# Substitutions in an antibody Fv directed at a putative PDDEXK endonuclease

Target, a putative PDDEXK endonuclease from Burkholderiaceae (possibly a single domain): MGMKSRTKGKVGEREIASIICDLTGWNVRRKVRQLDGESDLEGVPGWCVEVKRHATATRGDISAWWGQAVTQAIAEKAAPVLFYRKNRDEWRAVWALPELGAHGYAWTVEGCIELWAFVARESVVSKEAA

Starting antibody Fv: VH: EVQLQQSGAELVRAGSSVKMSCKASGYTFTNYNMNWVKQRPGQGLEWIGYIIPRLGFTKYNEKFKGKTTLTVDKSSSTAYMQLRSLTSEDSAVYFCARLDTSIGLGFMDYWGQGTTLTVSS VL: DIQMTQTTSSLSASLGDRVTISCRASQDISNNLNWYQQKPDGTVKLLIYYTKFLQSGVPSRFSGSGSGTDYSLTISNLEQEDIATYFCQQGNSLTVTFGGGTKLEIK

Predicted starting complex, target first:
């Protein structure tokens, strides 16, 4: 019964940082001293990352986690992305289309991390000021 | 500074059409969505729809489908709303309002001053 | 569509009072709730977005709270310029809806 969710969460964050680094070449790492309203990771340009690694993930859980990602993204003035994984399953990424803004979970894009990484690389290139 | 300047008051006859404008300045017009909102005298705010200038995509409140056409002219940074088949129920103040999606959030951060439409029978 | 209800249509208070305006959604809107102020001359401005974040230039006496279906706007030290009608609006869906408004008057 005593699953170490705190330890699993830190492992999940390191795993995501490694995956993003592999996909983008960015220097992604866990934040040393996380504050409320801050993302779990640093080194992801333009994005505020929320990571959830749990035994289960209901639609309600994911919706609540998305809300947390949005709240953190507002504080950091960046786009929200949620990565979640349940036991015996793959990592999933949840984000919003830029033109629509961050709405409720029903209006998000959800897919594999590779798809998000493609979008994230493109958003860095296109963020050039006029 | 961000400004949304709307066209002047309109007095039109029932059955006709009207097209009003919302000129944007102080920001990159194509980076934000434009909403339109109706307010009848003494009433609350009613959302009409929005247009995404970069894509030309529009979303309408079902009540206003067939009544309303939203367009933009990107070269002049101007949004337009056309109302057709006017009745006395269309007499209202109409606002344009910018939707901020620049940080992945959607809220109406700047509003025009409103255009008063009076429909005479 | 998501219905937004402000059951109090008119509210009277004294200068210096703490005033709370309520807004209820017909379904969970996941903190996607914004507040607007409409002055008597008809001008509208954003006060608070995403439940609790203040728009630039909005005095700190304004605050927002809530979650799920229940939200509120609080003015902690009512001033004369706060005479206005206050509207909530949900951004949870692409179809925007507003509350009916709460008109705030000074006694």
């Amino acid at each position: 019964m005593g699953m170490k969710s705190r330890t699993k969460g830190k492992v999940g964050e390191r795993e995501i940082a490694s995956i993003i680094c592999d996909l983008t070449g960015w220097n992604v790492r866990r934040k040393v001293r996380q504050l409320d309203g801050e993302s779990d990771l640093e080194g992801v340009p333009g994005w505020c990352v929320e990571v959830k690694r749990h035994a289960t993930a209901t639609r309600g859980d994911i919706s609540a986690w998305w809300g947390q990602a949005v709240t953190q993204a507002i504080a950091e003035k960046a786009a929200p992305v949620l990565f979640y994984r349940k036991n015996r399953d793959e990592w999933r990424a949840v984000w919003a289309l830029p033109e629509l803004g961050a709405h409720g979970y029903a209006w998000t894009v959800e897919g594999c991390i590779e798809l998000w990484a493609f979008v994230a690389r493109e958003s860095v290139v296109s963020k050039e000021a006029a | 500074e961000v400004q949304l300047q709307q066209s002047g008051a309109e007095l039109v006859r029932a059955g006709s059409s009207v097209k009003m404008s919302c000129k944007a300045s102080g920001y990159t017009f194509t980076n934000y969505n434009m909403n339109w909102v109706k307010q009848r005298p003494g009433q609350g705010l009613e959302w009409i729809g929005y247009i995404i200038p970069r894509l030309g995509f529009t979303k309408y409140n079902e009540k206003f489908k067939g009544k309303t056409t939203l367009t933009v002219d990107k070269s002049s940074s101007t949004a337009y709303m056309q109302l057709r088949s006017l009745t006395s129920e269309d007499s209202a103040v109409y606002f344009c309002a910018r939707l901020d999606t620049s940080i992945g959030l959607g809220f109406m951060d700047y509003w025009g001053q409103g255009t008063t439409l009076t429909v005479s029978s | 569509d998501i219905q937004m209800t402000q059951t109090t249509s008119s509210l009277s208070a004294s200068l210096g009072d703490r005033v709370t305006i309520s807004c209820r959604a017909s379904q969970d809107i996941s903190n996607n709730l914004n507040w607007y102020q409409q002055k008597p001359d008809g001008t509208v401005k954003l006060l608070i977005y995403y439940t609790k974040f203040l728009q630039s230039g909005v005095p700190s006496r304004f605050s927002g709270s809530g979650s799920g279906t229940d939200y509120s706007l609080t003015i902690s030290n009512l001033e004369q310029e706060d005479i206005a009608t206050y509207f909530c609006q949900q951004g949870n869906s692409l179809t925007v809806t507003f509350g009916g408004g709460t008109k705030l008057e000074i006694k």

The site combines a target helix bearing Val70, Thr71 and Ile74 with the stretch from Pro98 to Trp107, which runs from a short helix into a loop. Heavy CDR-H1 and CDR-H2 gather around target Glu99, light CDR-L2 lies against the Ile74 helix, and CDR-H3 and CDR-L3 meet the loop.

Antibody residues are identified as heavy or light and numbered sequentially along each chain. Each candidate is compared with the parent, the best design up to that point. All structures and binding changes are computed predictions, and none has been confirmed by measurement.

## 1. Light Ser93Tyr

Light Ser93Tyr, in CDR-L3, produces much looser predicted binding than the parent. The serine only grazes target His103 and Trp107. With tyrosine, no reliable complex emerges, so there are no new contacts to interpret. The ring may be too large for this position.

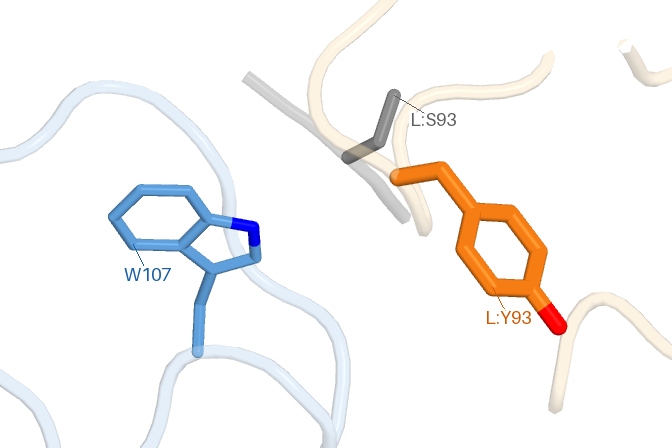
Light Ser93Tyr beside target Trp107, with the old side chain in gray, the new one in orange and target residues in blue. Only one of the repeated predictions is pictured each time, with dashes for its possible hydrogen bonds; the text goes by what most predictions agree on, which may be fewer bonds.

## 2. Heavy Thr101Ala

For heavy Thr101Ala, in CDR-H3, the predicted binding outlook is about neutral. The threonine hydrogen-bonds to the backbone of target Pro98 and packs against Glu99 and Gly101. Alanine gives up nearly all of this, while heavy Ile103 gains contact with target Ala78. The hydrogen bond appears dispensable, and the parent is kept.

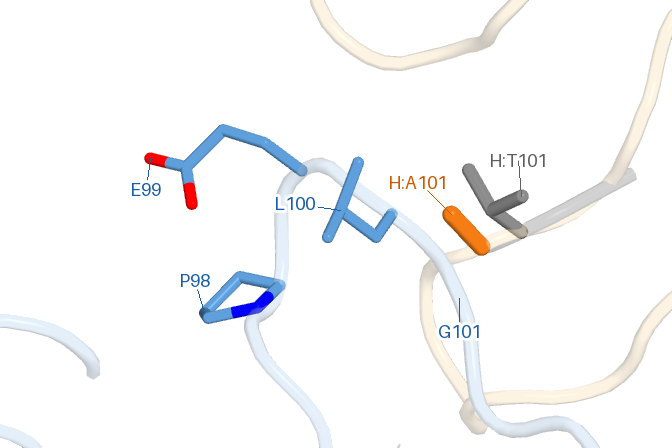
Heavy Thr101Ala with target Pro98, Glu99, Leu100 and Gly101.

## 3. Light Ser93Trp

Light Ser93Trp is predicted to reduce affinity for the target sharply. As with tyrosine, the serine's faint contact with target His103 and Trp107 gives way to a complex that cannot be placed with confidence. The two results suggest that position 93 has little room for a large aromatic ring.

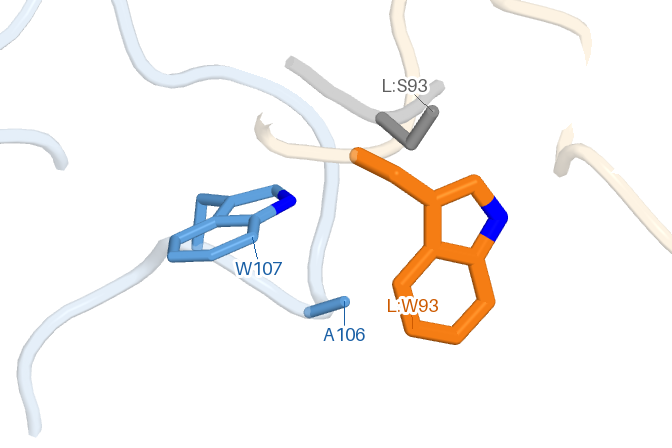
Light Ser93Trp near target Ala106 and Trp107.

## 4. Heavy Gly106Pro / light Ser93Asp

Modeling suggests that the antibody gains affinity with heavy Gly106Pro / light Ser93Asp. Unlike the serine, light Asp93 packs against target Trp107 and hydrogen-bonds to it; a compact carboxylate is a good partner for an indole NH. Heavy Pro106, like the glycine, makes only marginal contact, although it may stiffen CDR-H3. Light framework Tyr49 also reaches target Ile74. Neither substitution can be credited alone, and both enter the new parent.

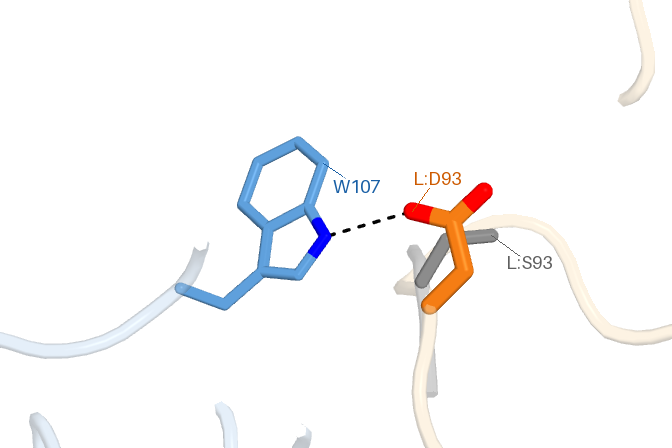
Light Ser93Asp beside target Trp107.

## 5. Heavy Ile103Thr / light Gly91Ser

Carrying heavy Ile103Thr / light Gly91Ser, the antibody is expected to attach about as firmly as the parent. The shorter threonine in CDR-H3 loses the packing against target Lys77, while Ser91 in CDR-L3 retains a backbone hydrogen bond with target His103. The pose shifts: heavy Asn31 and Tyr50 gain hydrogen bonds to target Glu128 and Leu100, and heavy Gly104 loses its bond with target Ala102. These exchanges seem to cancel, and the parent is unchanged.

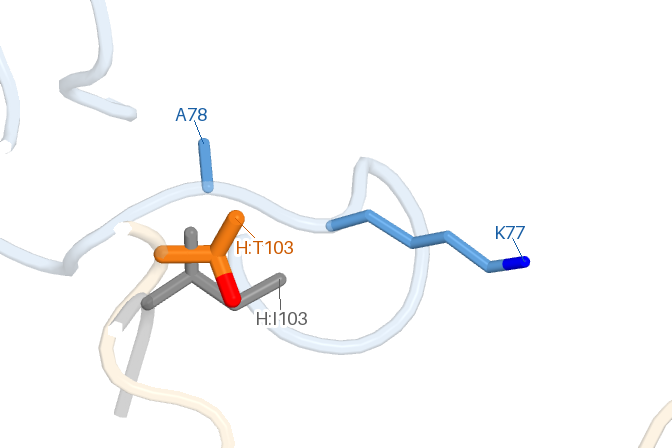
Heavy Ile103Thr with target Lys77 and Ala78.

## 6. Heavy Tyr50Phe / light Leu94Glu

On the computed evidence, heavy Tyr50Phe / light Leu94Glu is a loss for binding. In CDR-H2, the tyrosine just brushes target Leu100, whereas the phenylalanine packs against Trp107. In CDR-L3, Leu94 lies on target His103 and Trp107, but glutamate keeps only Trp107. Light Gly91 and Asn92 also lose their backbone bonds to the target loop. A charge on this largely nonpolar patch is a plausible cause, though the pairing leaves that open.

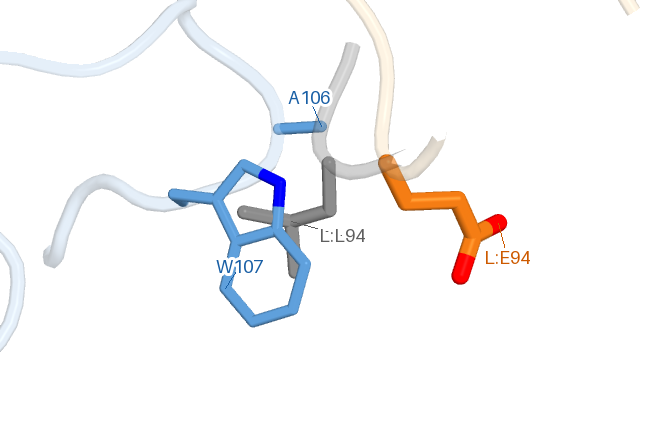
Light Leu94Glu near target Ala106 and Trp107, with the old antibody laid onto the new pose.

## 7. Heavy Leu105Trp / light Tyr50Phe

Relative to the parent, heavy Leu105Trp / light Tyr50Phe gives looser modeled binding. The CDR-H3 tryptophan keeps the leucine's contact with target Ile74 and adds His103. The CDR-L2 phenylalanine covers target Val70, Thr71 and Ile74, as the tyrosine does. Despite some gains elsewhere, heavy Gly104 and light Gly91 lose their backbone bonds to target Ala102 and His103. Either the bulk of the indole or the missing hydroxyl could be responsible.

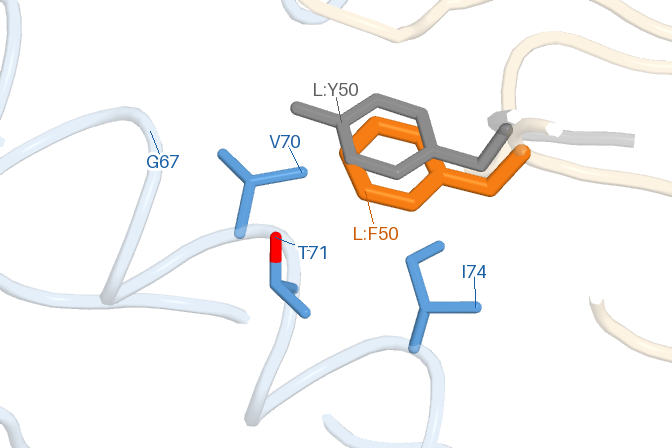
Light Tyr50Phe against target Gly67, Val70, Thr71 and Ile74.

## 8. Heavy Thr101Ile / light Tyr50Thr

The predicted outlook for heavy Thr101Ile / light Tyr50Thr is strongly negative. Heavy Ile101 packs against target Glu99 and Gly101 but cannot form the threonine's hydrogen bond to Pro98. Light Thr50 reaches only Ile74 on the target helix, uncovering Val70 and Thr71. Since alanine at heavy 101 tolerates losing the same bond, removal of the light-chain ring is the likelier cause, although the larger isoleucine may contribute.

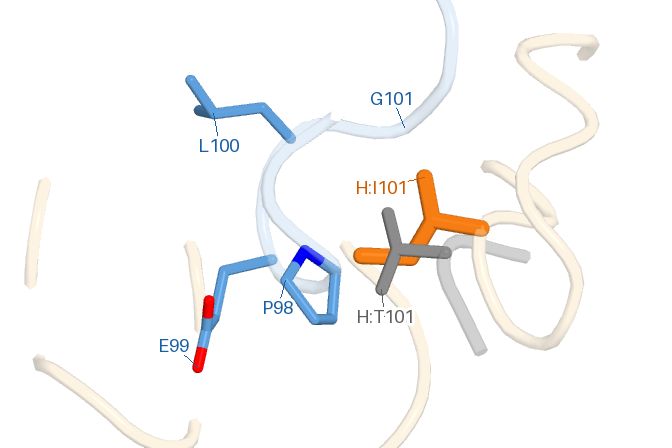
Heavy Thr101Ile with target Pro98, Glu99, Leu100 and Gly101.

## 9. Light Gly91Asn / light Leu94Tyr

Light Gly91Asn / light Leu94Tyr is predicted to lower affinity. Light Asn91 maintains a backbone hydrogen bond with target His103, but Tyr94 holds only Trp107, giving up the leucine's contact with His103. The pose shifts, and CDR-H3 gains contacts with target Pro98 and His103 while losing its bond to Ala102. The movement may reflect an imperfect fit of the larger side chains in CDR-L3.

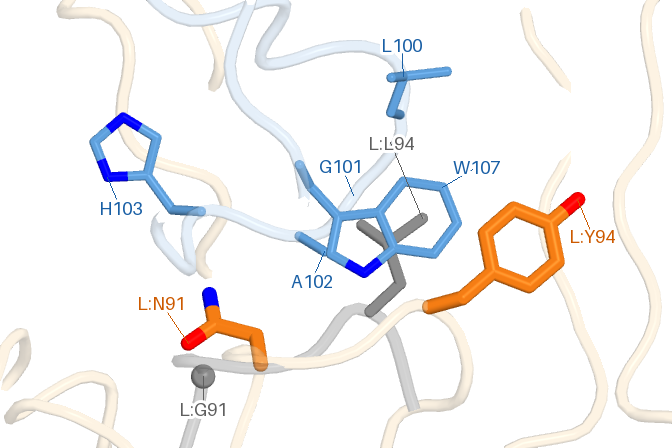
Light Gly91Asn and Leu94Tyr with target Leu100, Gly101, Ala102, His103 and Trp107.

## 10. Light Leu94Tyr

With light Leu94Tyr alone, the antibody loses a great deal of modeled affinity. The leucine rests on target His103 and Trp107, whereas the tyrosine yields no dependable binding geometry. A rigid ring apparently fits poorly here. Asn91 seems to soften the penalty in the previous candidate, for reasons the contacts do not reveal.

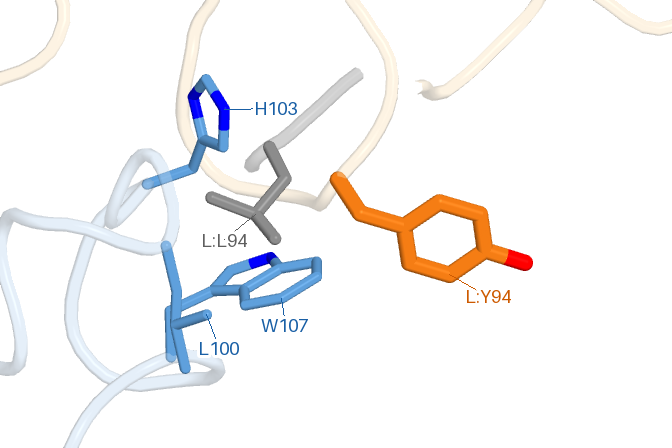
Light Leu94Tyr near target Leu100, His103 and Trp107.

## 11. Heavy Tyr50Phe / light Gly91Gln

Carrying heavy Tyr50Phe / light Gly91Gln, the antibody is expected to attach more firmly. Heavy Phe50 packs against target Leu100, turning a marginal contact into a closer hydrophobic one. Light Gln91 keeps the glycine's backbone hydrogen bond to target His103, so its contacts explain little of the gain. Heavy Asn31 picks up target Val124, and light Phe53 leaves target Ala75. The individual contributions are unresolved, and both substitutions pass into the new parent.

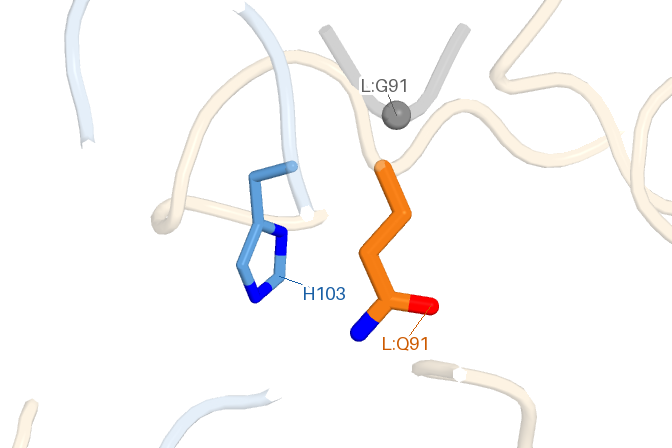
Light Gly91Gln beside target His103.

## 12. Heavy Leu105Tyr

Heavy Leu105Tyr registers as a predicted gain for binding. The leucine packs only against target Ile74, while the tyrosine spans Val70, Ile74 and His103, bridging helix and loop. That reach probably underlies the gain; the tryptophan in candidate 7 does not extend to Val70.

The pose shifts, bringing heavy Phe57 onto target Leu100, heavy Thr101 onto Pro98 and light Asn32 onto His103. Heavy Gly104 loses its bond with target Ala102, and the hydrogen bonding of light Gln91 rearranges. This candidate becomes the parent.

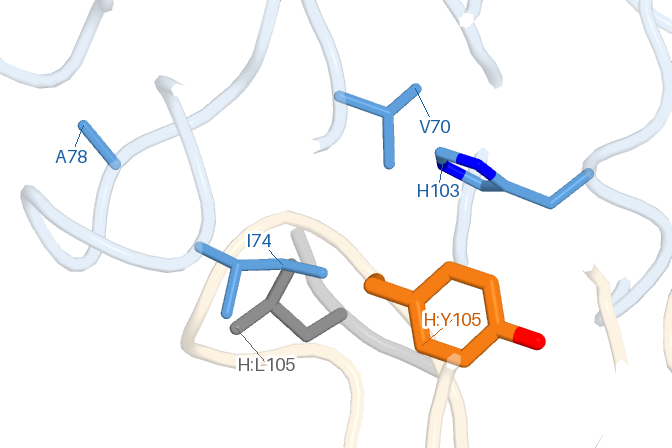
Heavy Leu105Tyr with target Val70, Ile74, Ala78 and His103.

## 13. Light Gln91Asn / light Leu94Asn

Light Gln91Asn / light Leu94Asn produces looser predicted binding. In the parent, light Gln91 packs against target Gly101, hydrogen-bonds to its backbone and pairs backbone to backbone with His103. The shorter asparagine keeps only the His103 bond. Light Leu94 now covers target Leu100, Ala102 and Trp107, of which Asn94 retains only Trp107. The salt bridge between heavy Arg54 and target Glu99 also disappears. Both substitutions remove contacts, so either may contribute.

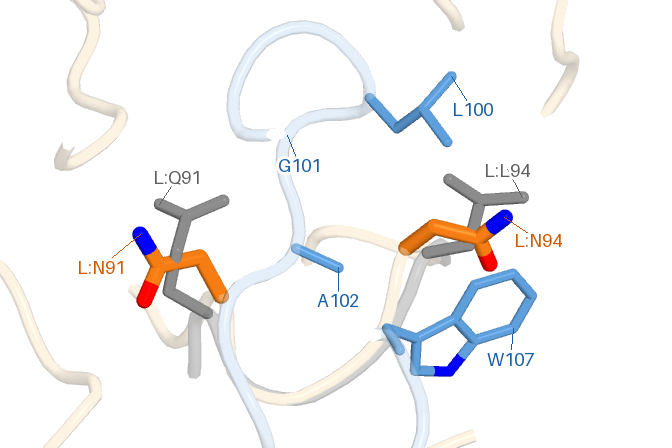
Light Gln91Asn and Leu94Asn with target Leu100, Gly101, Ala102 and Trp107.

## 14. Heavy Asn33Ser

For heavy Asn33Ser, in CDR-H1, the computed outlook is essentially neutral. Serine hydrogen-bonds to the backbone of target Glu99, as the asparagine does. Either small polar side chain appears sufficient, and the parent keeps Asn33.

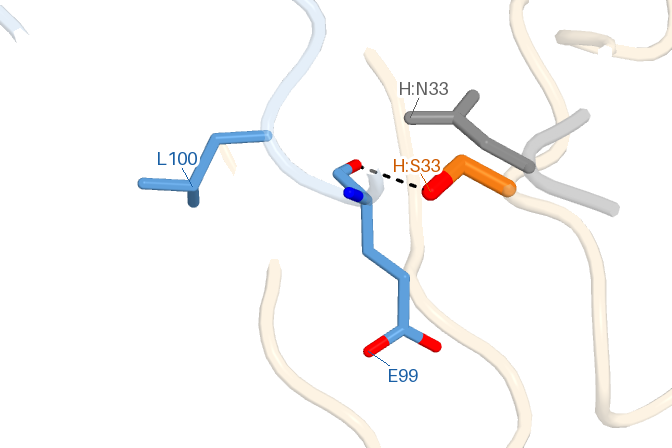
Heavy Asn33Ser near target Glu99 and Leu100.

## 15. Light Leu94Asn

Light Leu94Asn on its own is predicted to reduce affinity. The asparagine stays on target Trp107 but loses Leu100 and Ala102. Light Asp93 gains packing on Trp107, yet heavy Phe57 leaves target Leu100, heavy Tyr105 leaves Val70, and light Tyr50 loses a hydrogen bond to the Gly67 backbone. An amide is similar to leucine in size, so its polarity is the probable mismatch with this hydrophobic patch.

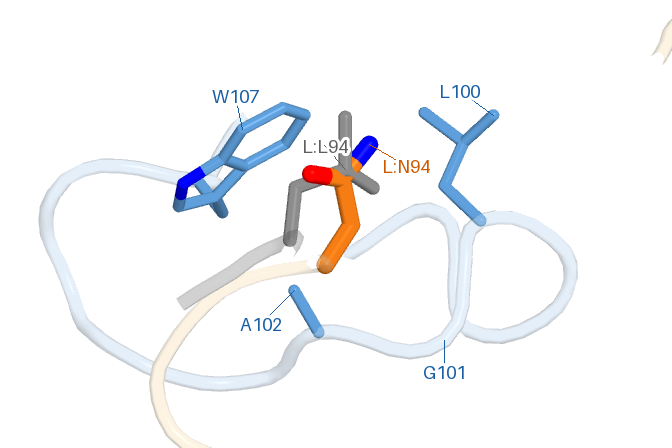
Light Leu94Asn with target Leu100, Gly101, Ala102 and Trp107.

## 16. Heavy Phe50Tyr / light Leu94Asn

Modeling indicates that the antibody loses affinity with heavy Phe50Tyr / light Leu94Asn. Heavy Tyr50 keeps the packing against target Leu100 and adds a hydrogen bond to its backbone. Light Asn94 again contacts only target Trp107, and heavy Phe57 again leaves Leu100. The added bond does not appear to make up for the missing leucine.

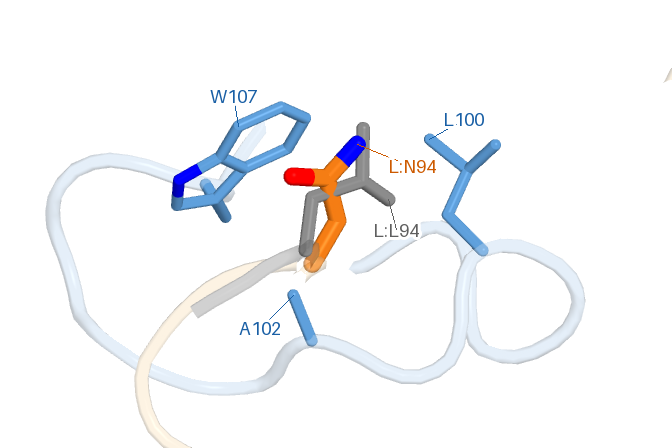
Light Leu94Asn beside target Leu100, Ala102 and Trp107.

## 17. Heavy Ile103Thr / light Asn92Arg

Carrying heavy Ile103Thr / light Asn92Arg, the antibody is expected to attach less firmly. Heavy Thr103 gives up the packing against target Lys77. In CDR-L3, Arg92 preserves the backbone bond with target Gly104, but its long, charged side chain finds no partner. Heavy Thr101 trades packing for a hydrogen bond at target Pro98, while heavy Phe57 and Tyr105 lose target Leu100 and Val70. Thr103 is tolerated in candidate 5, which points tentatively to the arginine, although that parent differs.

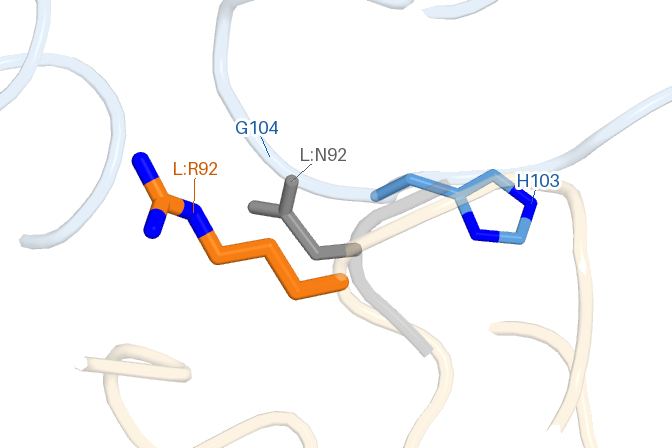
Light Asn92Arg with target His103 and Gly104.

## Final design

The best design overall is candidate 12, which is predicted to bind far better than the starting antibody and has a confidently modeled interface. It carries heavy Tyr50Phe/Leu105Tyr/Gly106Pro and light Gly91Gln/Ser93Asp.

Final sequence: VH: EVQLQQSGAELVRAGSSVKMSCKASGYTFTNYNMNWVKQRPGQGLEWIGFIIPRLGFTKYNEKFKGKTTLTVDKSSSTAYMQLRSLTSEDSAVYFCARLDTSIGYPFMDYWGQGTTLTVSS VL: DIQMTQTTSSLSASLGDRVTISCRASQDISNNLNWYQQKPDGTVKLLIYYTKFLQSGVPSRFSGSGSGTDYSLTISNLEQEDIATYFCQQQNDLTVTFGGGTKLEIK

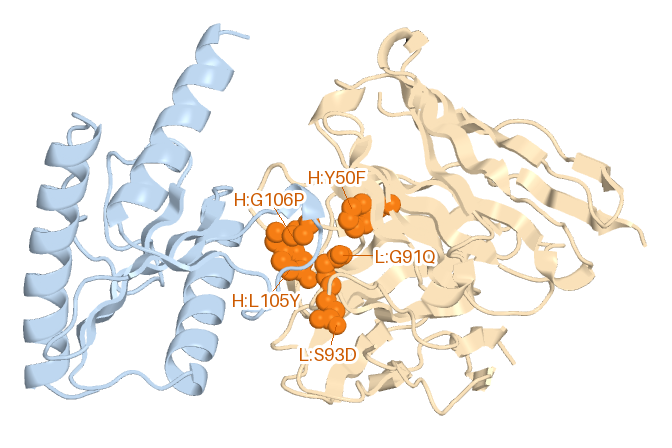
The whole final complex, with the target in pale blue, the antibody in pale orange and the side chains that differ from the start as orange spheres.

## What the target wants from a binder

The predictions favor aromatic cover over target Val70 and Ile74. Heavy Tyr105 links these residues to His103, the clearest gain from a single substitution. Light Tyr50 covers the same helix and hydrogen-bonds to target Gly67, with light Tyr49 and Phe53 also resting on Ile74.

The patch formed by target Leu100, Ala102 and Trp107 favors a medium-sized aliphatic side chain at light 94, where leucine outperforms every replacement tried. Heavy Phe50 and Phe57 add hydrophobic packing on Leu100.

Polar groups are favored where they have a defined partner: light Asp93 for target Trp107, light Gln91 for the Gly101 backbone, heavy Arg54 for the Glu99 carboxylate, and asparagine or serine at heavy 33 for the Glu99 backbone. Light 91 and 92 also pair with the backbone of target His103 and Gly104. Support for Asp93, Gln91 and heavy Phe50 and Pro106 comes from paired substitutions only. Heavy 101 accepts alanine in the starting design.

The predictions argue most clearly against large aromatic rings at light 93 and against tyrosine or asparagine at light 94. With less certainty, they also disfavor glutamate at light 94, arginine at light 92 and a small side chain in place of light Tyr50.